Engineer: The target is an ArsR family transcriptional regulator from Halococcus: MTAFSESVEQQRFDRLMSLSPSAKLVFVVLQNDHPLTTQEIHEETLLPPRTARYALNKLTDADIINKRVNPHEPRSQLYTPQPVAER

The starting nanobody, numbered sequentially along the chain, is: QVQLQESGGGLVQAGGSLRLSCAASGSTSNIEVMGWYRQAPGKLRELVAAILSDGGIAYADSVKGRFTISRDNAKNTVYLQMNSLKAEDTAVYYCNALLPLEGELGQYWGQGTQVTVSS

Co-folded model of the target and the binder:
């Protein structure tokens, strides 16, 4: 028998829990209001722009949020959350 | 379970000061962010100030230099010192805590306290 493995959503939740408080705040804002640009995330979280960008990079690198080109403004990015486990 | 209890709201003349308190009770050891939101009539609820567990502090531009958020860890209490109050500050102020609880990352809210600034 193979060992039990966690779901993709549980793995995302575990990675999220290892991130900074800033990253957790950004994620919760995105769960409640998406898609958002980087500027909108700065506005809704009050995080300084450098802190917000760093948090978004960490979340993207951990595969917890998605980043895509804004079709109406190609130089800006839109962010959406991915599912995490809820127990 | 987390419970948040706000206090300190009231009626104050423009230019005056108030101090809001938010006492947290229950499973409070893992609070990641505590903050104050406000909602004026006909407006969306907005974050005013936040204090993060790693020491970060953030303020809305409209309150910078006038409001100060602080925390007393021994009492699990967060304060909002509101100086130089303006009529535009009139709103219901809500305490908010962000924490993981029972396998979820969730937000918890107080019931709100009214602040009214008269001219």
């Amino acid at each position: 028998m193979t060992a039990f493995s966690e779901s993709v959503e549980q793995q995302r939740f575990d990675r999220l829990m290892s991130l900074s408080p800033s990253a957790k705040l950004v994620f919760v804002v995105l769960q409640n209001d998406h898609p958002l640009t980087t500027q909108e995330i700065h506005e809704e979280t009050l995080l300084p722009p450098r802190t917000a960008r760093y948090a978004l990079n960490k979340l993207t690198d951990a595969d917890i949020i998605n980043k895509r080109v804004n079709p109406h403004e190609p130089r800006s990015q839109l962010y959406t959350p991915q599912p995490v486990a809820e127990r | 379970q987390v419970q948040l209890q706000e206090s300190g709201g009231g009626l104050v003349q423009a230019g005056g000061s108030l101090r809001l308190s938010c006492a947290a009770s229950g499973s409070t050891s893992n609070i990641e962010v505590m903050g104050w939101y406000r909602q004026a009539p006909g407006k969306l609820r907005e974050l005013v100030a936040a204090i993060l567990s790693d020491g970060g502090i953030a303020y809305a531009d409209s309150v910078k230099g006038r409001f100060t958020i602080s925390r007393d860890n021994a009492k699990n209490t967060v304060y909002l010192q509101m100086n130089s109050l303006k009529a535009e500050d009139t709103a219901v102020y809500y305490c908010n805590a962000l924490l993981p609880l029972e396998g979820e990352l969730g937000q918890y809210w107080g019931q709100g306290t009214q602040v009214t600034v008269s001219s």

Analyst: Every structure and binding change discussed here is a computational prediction, not an experimental observation.

Engineer: What happens with Y59F in CDR2 and G103E in CDR3?

Analyst: That mutant is predicted to bind much more weakly than the starting design, which remains the template. Either ring at 59 only grazes target L46. E103 brings a negative charge near target E86, possibly an unfavorable pairing, without gaining a firm contact. The binder's Q107 also loses its hydrogen bond to target N32.

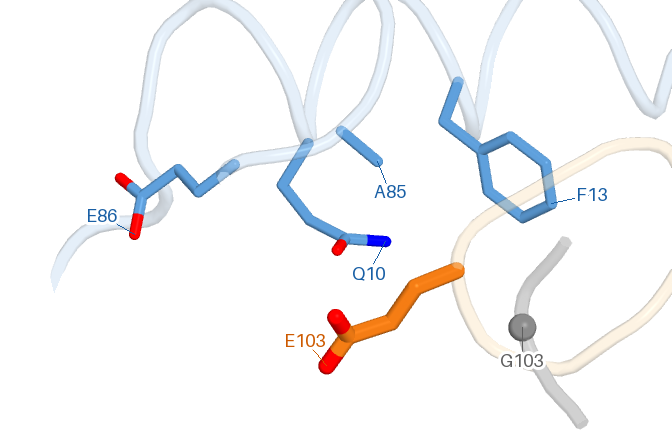
G103E near target Q10, F13, A85 and E86, with the old side chain gray, the new one orange and target residues blue. The close-ups each come from a single predicted structure, whose polar contacts are dashed; some don't hold up in repeat predictions, and the text doesn't count them.

Engineer: How about E32D in CDR1, with Y59L?

Analyst: Predicted binding is far weaker. The shorter D32 keeps the salt bridge to target K24 and adds contact with target P21, while position 59 stays peripheral. The losses are elsewhere: the binder's E104 leaves target E86, and Q107 loses its hydrogen bond.

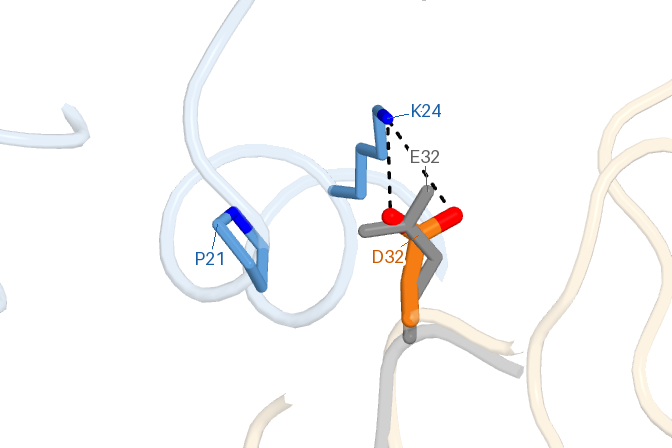
E32D beside target P21 and K24.

Engineer: And V33I in CDR1, with Q107T in CDR3?

Analyst: The pair is predicted to bind much more weakly. I33 rests against target P21 and L25, which valine only brushed. But Q107 lay against target V28 and hydrogen-bonded to target N32, whereas T107, perhaps too short, hardly reaches the first and loses the second.

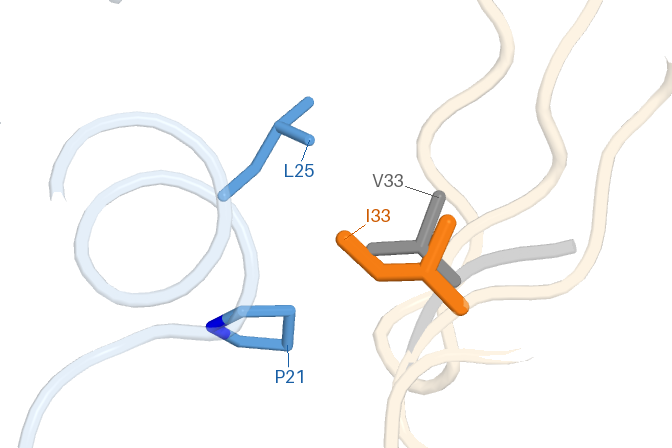
V33I with target P21 and L25.

Engineer: What do A58V in CDR2 and L105F in CDR3 do?

Analyst: Predicted binding is about the same, so the template stays. V58 adds target L47 to alanine's contact with target L46. F105, still hydrophobic, keeps leucine's contacts with target L16, M17, K24 and V28. The binder's L98 slips off target K24 and Q107 loses its hydrogen bond, so gains and losses may cancel.

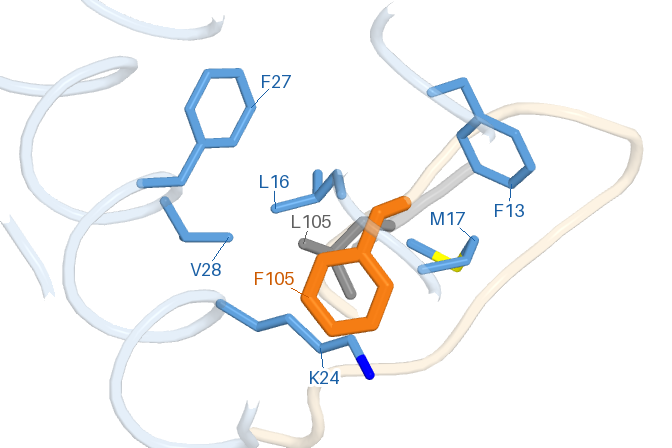
L105F among target F13, L16, M17, K24, F27 and V28.

Engineer: What about L52P and S53R, both in CDR2?

Analyst: This mutant is predicted to bind far more weakly, and has no reliable docked structure. In the template, L52 lies against target P21 and S22 at the start of a helix, and S53 skims that proline. Proline could distort the binder's backbone, or arginine could crowd the site.

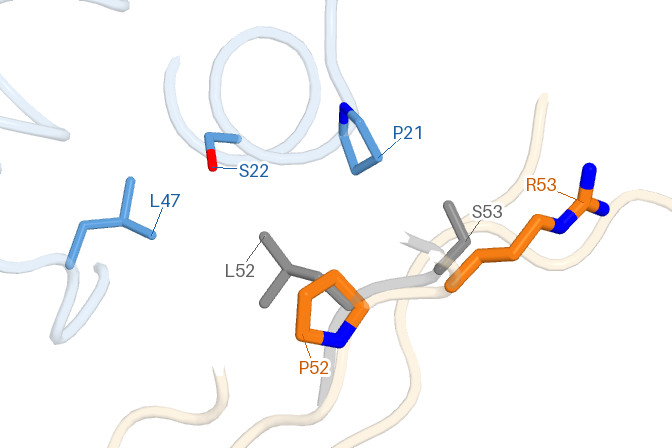
L52P and S53R overlaid on the template's pose, with target P21, S22 and L47.

Engineer: Suppose CDR3 takes E104R and L105I.

Analyst: It is then predicted to bind much more weakly. R104 touches target E86 as glutamate did, and I105 keeps leucine's partners. The binder's L98 contact with target K24 and the Q107 hydrogen bond disappear, but they also did in the neutral A58V/L105F mutant, so the contacts don't explain this drop.

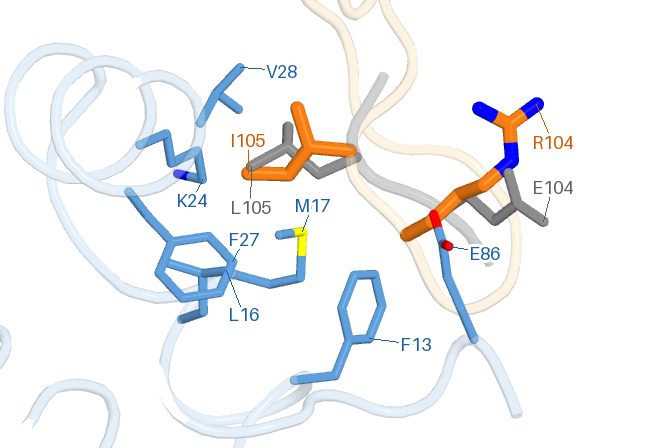
L105I and E104R with target F13, L16, M17, K24, F27, V28 and E86.

Engineer: How do L98V and E104Y fare in CDR3?

Analyst: They are predicted to make it bind more weakly. L98 spans target K24, L25 and V28 along one helix, while the smaller valine reaches only V28. Y104 trades target E86 for R87. The binder's V33 settles against target L25, apparently without making up the difference.

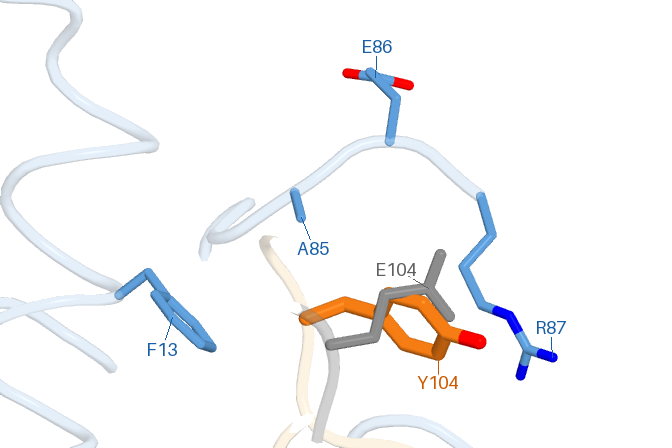
E104Y near target F13, A85, E86 and R87.

Engineer: And G103A with L105R?

Analyst: Much weaker binding is predicted, and the binder's placement is uncertain. L105 sits among target L16, M17, V28 and the aliphatic stem of K24, probably a poor home for a positive charge. Alanine may also restrict the loop where glycine left it flexible.

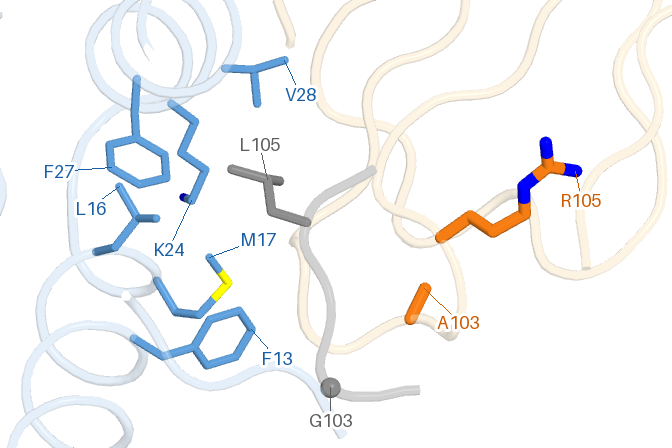
L105R and G103A overlaid on the template's pose, with target F13, L16, M17, K24, F27 and V28.

Engineer: What does L105E do alongside Q107H?

Analyst: That mutant is also predicted to bind far more weakly, with no trustworthy pose. Burying glutamate in leucine's greasy site would mean stripping water from a charge. Histidine also replaces the amide that bonded to target N32, so either mutation could be responsible.

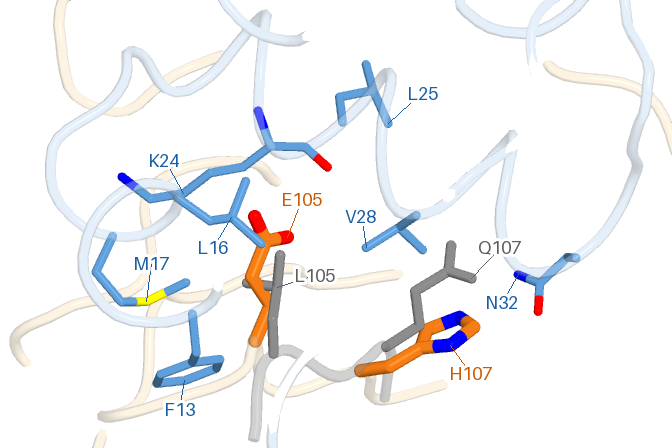
L105E and Q107H overlaid on the template's pose, with target F13, L16, M17, K24, L25, V28 and N32.

Engineer: What comes of E32M with E104W?

Analyst: The model has it binding much more weakly. M32 still lies along target K24 but, being uncharged, cannot form the salt bridge. W104 touches target E86 just as glutamate did. The missing charge pair is a plausible cause, though it isn't tested alone.

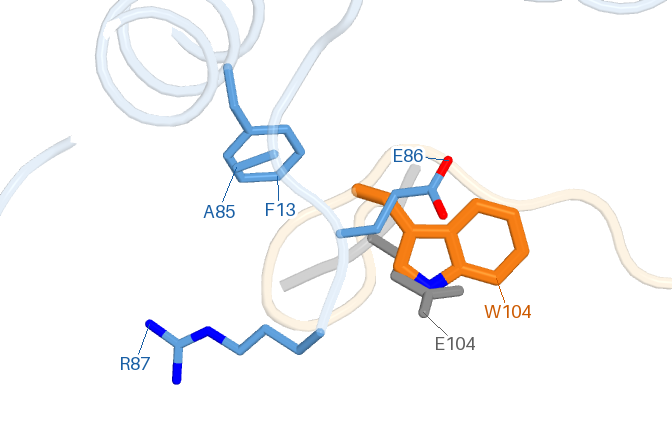
E104W near target F13, A85, E86 and R87.

Engineer: How about L98F with G103A?

Analyst: Binding is predicted to be far weaker, with no convincing arrangement of the complex. A rigid ring may not fit where leucine meets target K24, L25 and V28. G103A was also in an earlier poorly placed mutant, so I can't single out the ring.

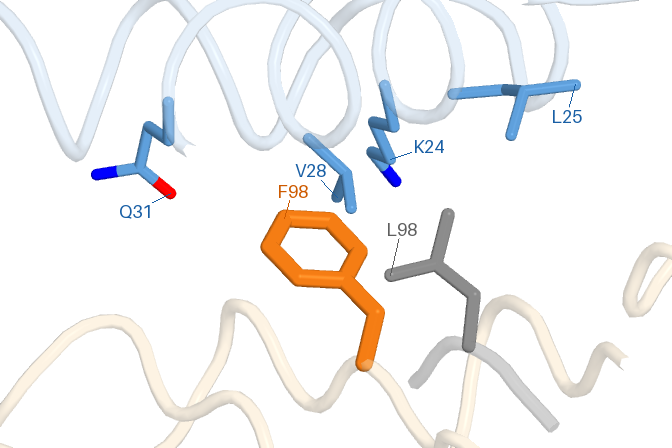
L98F beside target K24, L25, V28 and Q31.

Engineer: What if L52P is paired with E102Q in CDR3?

Analyst: It is predicted to bind much more weakly, again without a dependable pose. E102 only skirts target R87, though neutralizing it could remove some attraction. Both L52P mutants fare alike, which casts suspicion on replacing the leucine that covers target P21 and S22.

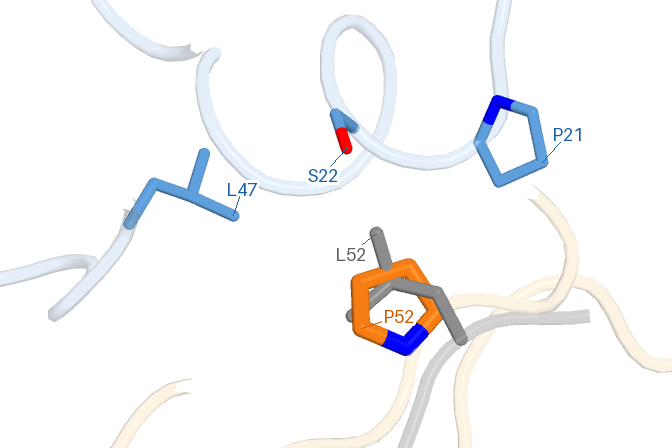
L52P with target P21, S22 and L47.

Engineer: And L52V with D54N, in CDR2?

Analyst: These are predicted to make it bind far more weakly, and the binding mode is unresolved. L52 and D54 both rest on target P21 in the template. Valine shortens one side chain and asparagine neutralizes the other, so this patch may be sensitive even to conservative changes.

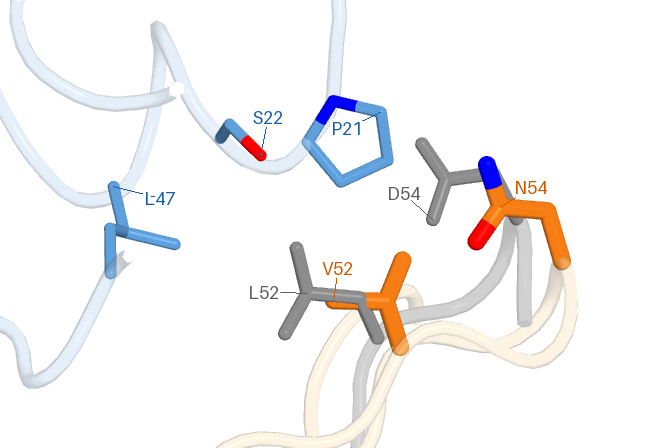
L52V and D54N overlaid on the template's pose, with target P21, S22 and L47.

Engineer: What about Y59R with L105R?

Analyst: The prediction is much weaker binding, with no settled pose. Y59 has only a glancing contact with target L46, whereas L105 is well surrounded. Every mutant with a charge at 105 has behaved this way, suggesting that the site needs a nonpolar side chain.

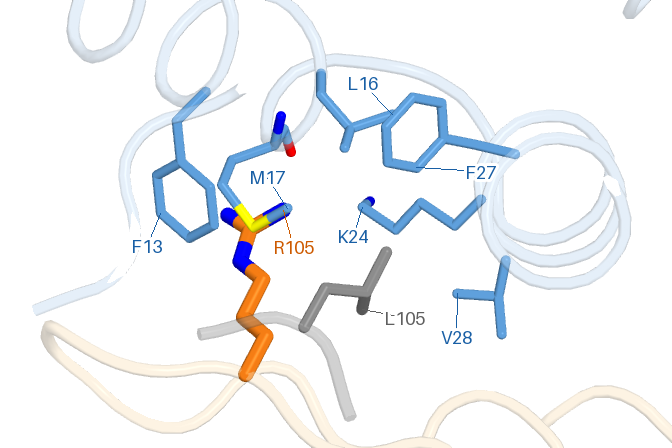
L105R among target F13, L16, M17, K24, F27 and V28.

Engineer: How does E32D do with G103V?

Analyst: That combination is predicted to bind far more weakly. D32 again keeps the salt bridge and touches target P21, and V103 gains contact with target R87. As in the other E32D mutant, the binder's E104 leaves target E86 and Q107 loses its bond. Perhaps the shorter acid shifts how the binder sits.

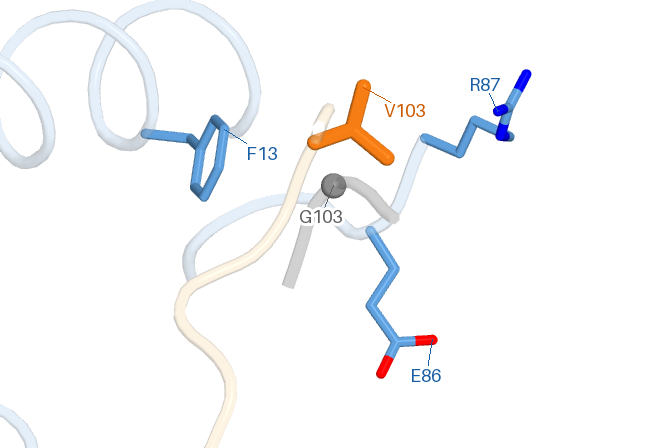
G103V near target F13, E86 and R87.

Engineer: And V33L with L98R?

Analyst: This one is predicted to bind much more weakly, and cannot be placed with confidence. Arginine would put a charge against target L25 and V28, close to the positive K24. Leucine at 33 adds bulk where valine lightly touched target P21 and L25, possibly crowding the same helix.

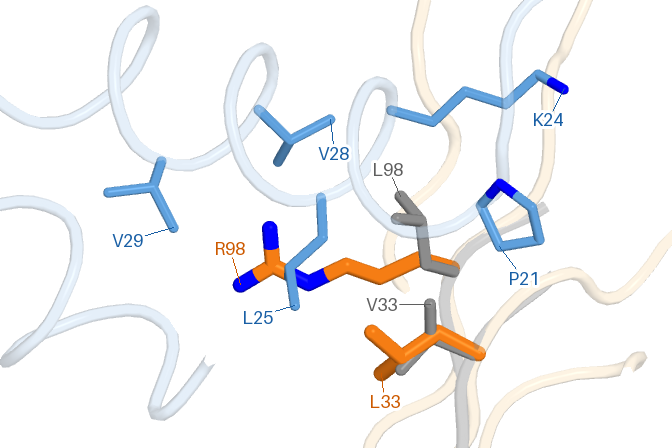
L98R and V33L overlaid on the template's pose, with target P21, K24, L25, V28 and V29.

Engineer: What do D54E and G103R give?

Analyst: Far weaker predicted binding. E54 keeps target P21 and adds a hydrogen bond to target S22, and the binder's E32 and V33 also close on that proline. But R103 makes only faint contacts, L105 leaves target L16, and Q107 loses both target V28 and N32. CDR3 seems to loosen as the other loops move in.

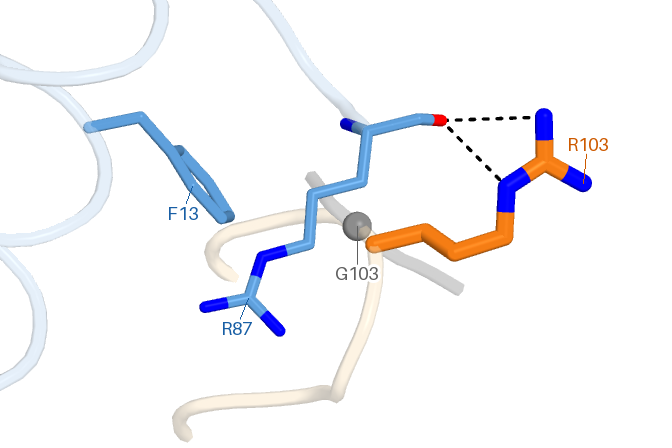
G103R near target F13 and R87.

Engineer: What happens with A58L and E104R?

Analyst: This mutant is predicted to bind more tightly, and becomes the template. L58 lies against both L46 and L47 in a target loop, where alanine reached only L46, plausibly burying more nonpolar surface. R104 gives up contact with target E86 and just brushes target F13 and R87. E104R also appeared in a much weaker mutant, and valine at 58 reached the same leucines in a neutral one, so neither mutation earns the credit alone.

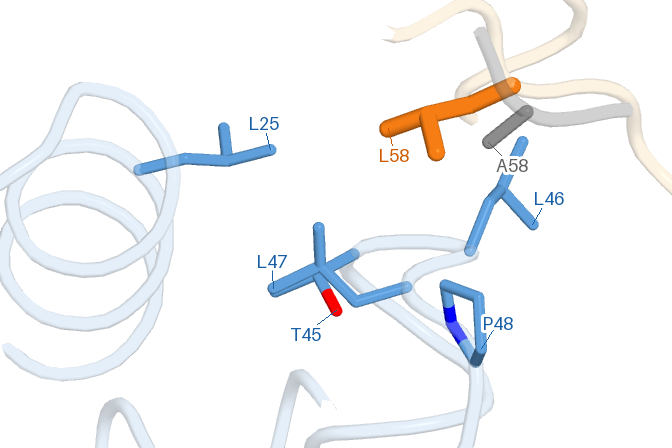
A58L with target L25, T45, L46, L47 and P48.

Engineer: On that template, what do P100A and Q107N in CDR3 do?

Analyst: They are predicted to make it bind more tightly still, and both are kept. A100 adds target F13 to proline's contact with target M17. N107 gives up target V28 but hydrogen-bonds to both target Q31 and N32. The binder's V33 now lies against target K24, L25 and V28, while L98 leaves the first two and L105 leaves target M17. Removing proline's constraint and shortening the amide may together let the loops reseat.

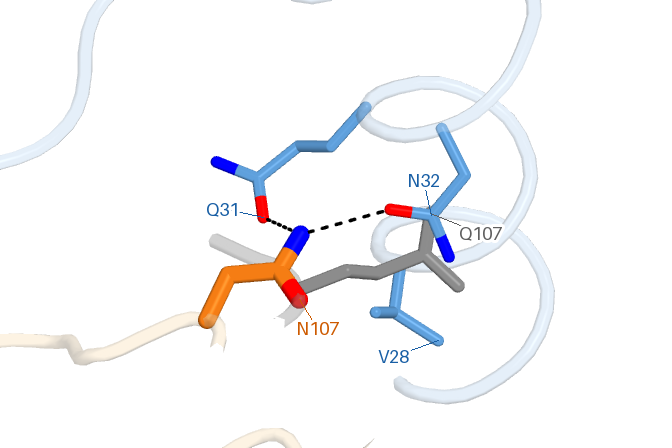
Q107N with target V28, Q31 and N32, the earlier binder overlaid on the new pose.

Engineer: Which design is best overall?

Analyst: The one carrying A58L, P100A, E104R and Q107N. It is predicted to bind much more tightly than the start, with a confidently modelled interface. Its sequence is: QVQLQESGGGLVQAGGSLRLSCAASGSTSNIEVMGWYRQAPGKLRELVAAILSDGGILYADSVKGRFTISRDNAKNTVYLQMNSLKAEDTAVYYCNALLALEGRLGNYWGQGTQVTVSS

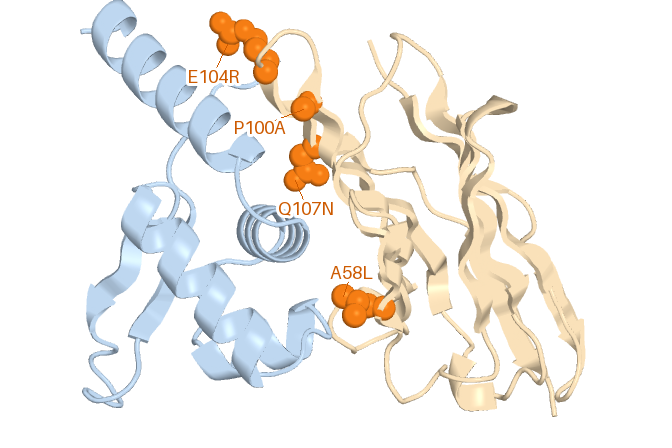
The final complex, with the target pale blue, the binder pale orange and side chains that differ from the start as orange spheres.

Engineer: So what does this target want from a binder?

Analyst: The predictions favor nonpolar cover for its helices. In the best design, the binder's V33 and L98 share target V28, and L52 covers target P21 and L25, with D54 alongside. A100 meets target F13 and M17, and L105 nestles among target F13, L16, F27 and V84. The binder's L47, L58 and A60 gather around target L46.

Polar contacts complete the modelled interface. The binder's E32 forms a salt bridge with target K24. The short amide at 107 bonds to target Q31 and N32, and the binder's Y37, R45 and N96 also bond to that asparagine. R104 and the backbone of L105 hydrogen-bond to the backbone of the target's tail, A85 to R87, while G103's backbone bonds to target Q10.

The predictions favor keeping glutamate at 32, leucine at 52 and 98, and glycine at 103, and avoiding charge at 105 or loss of the amide at 107. Because the mutations all came in pairs, these are inferences about individual positions, and a new contact is best judged together with what shifts elsewhere.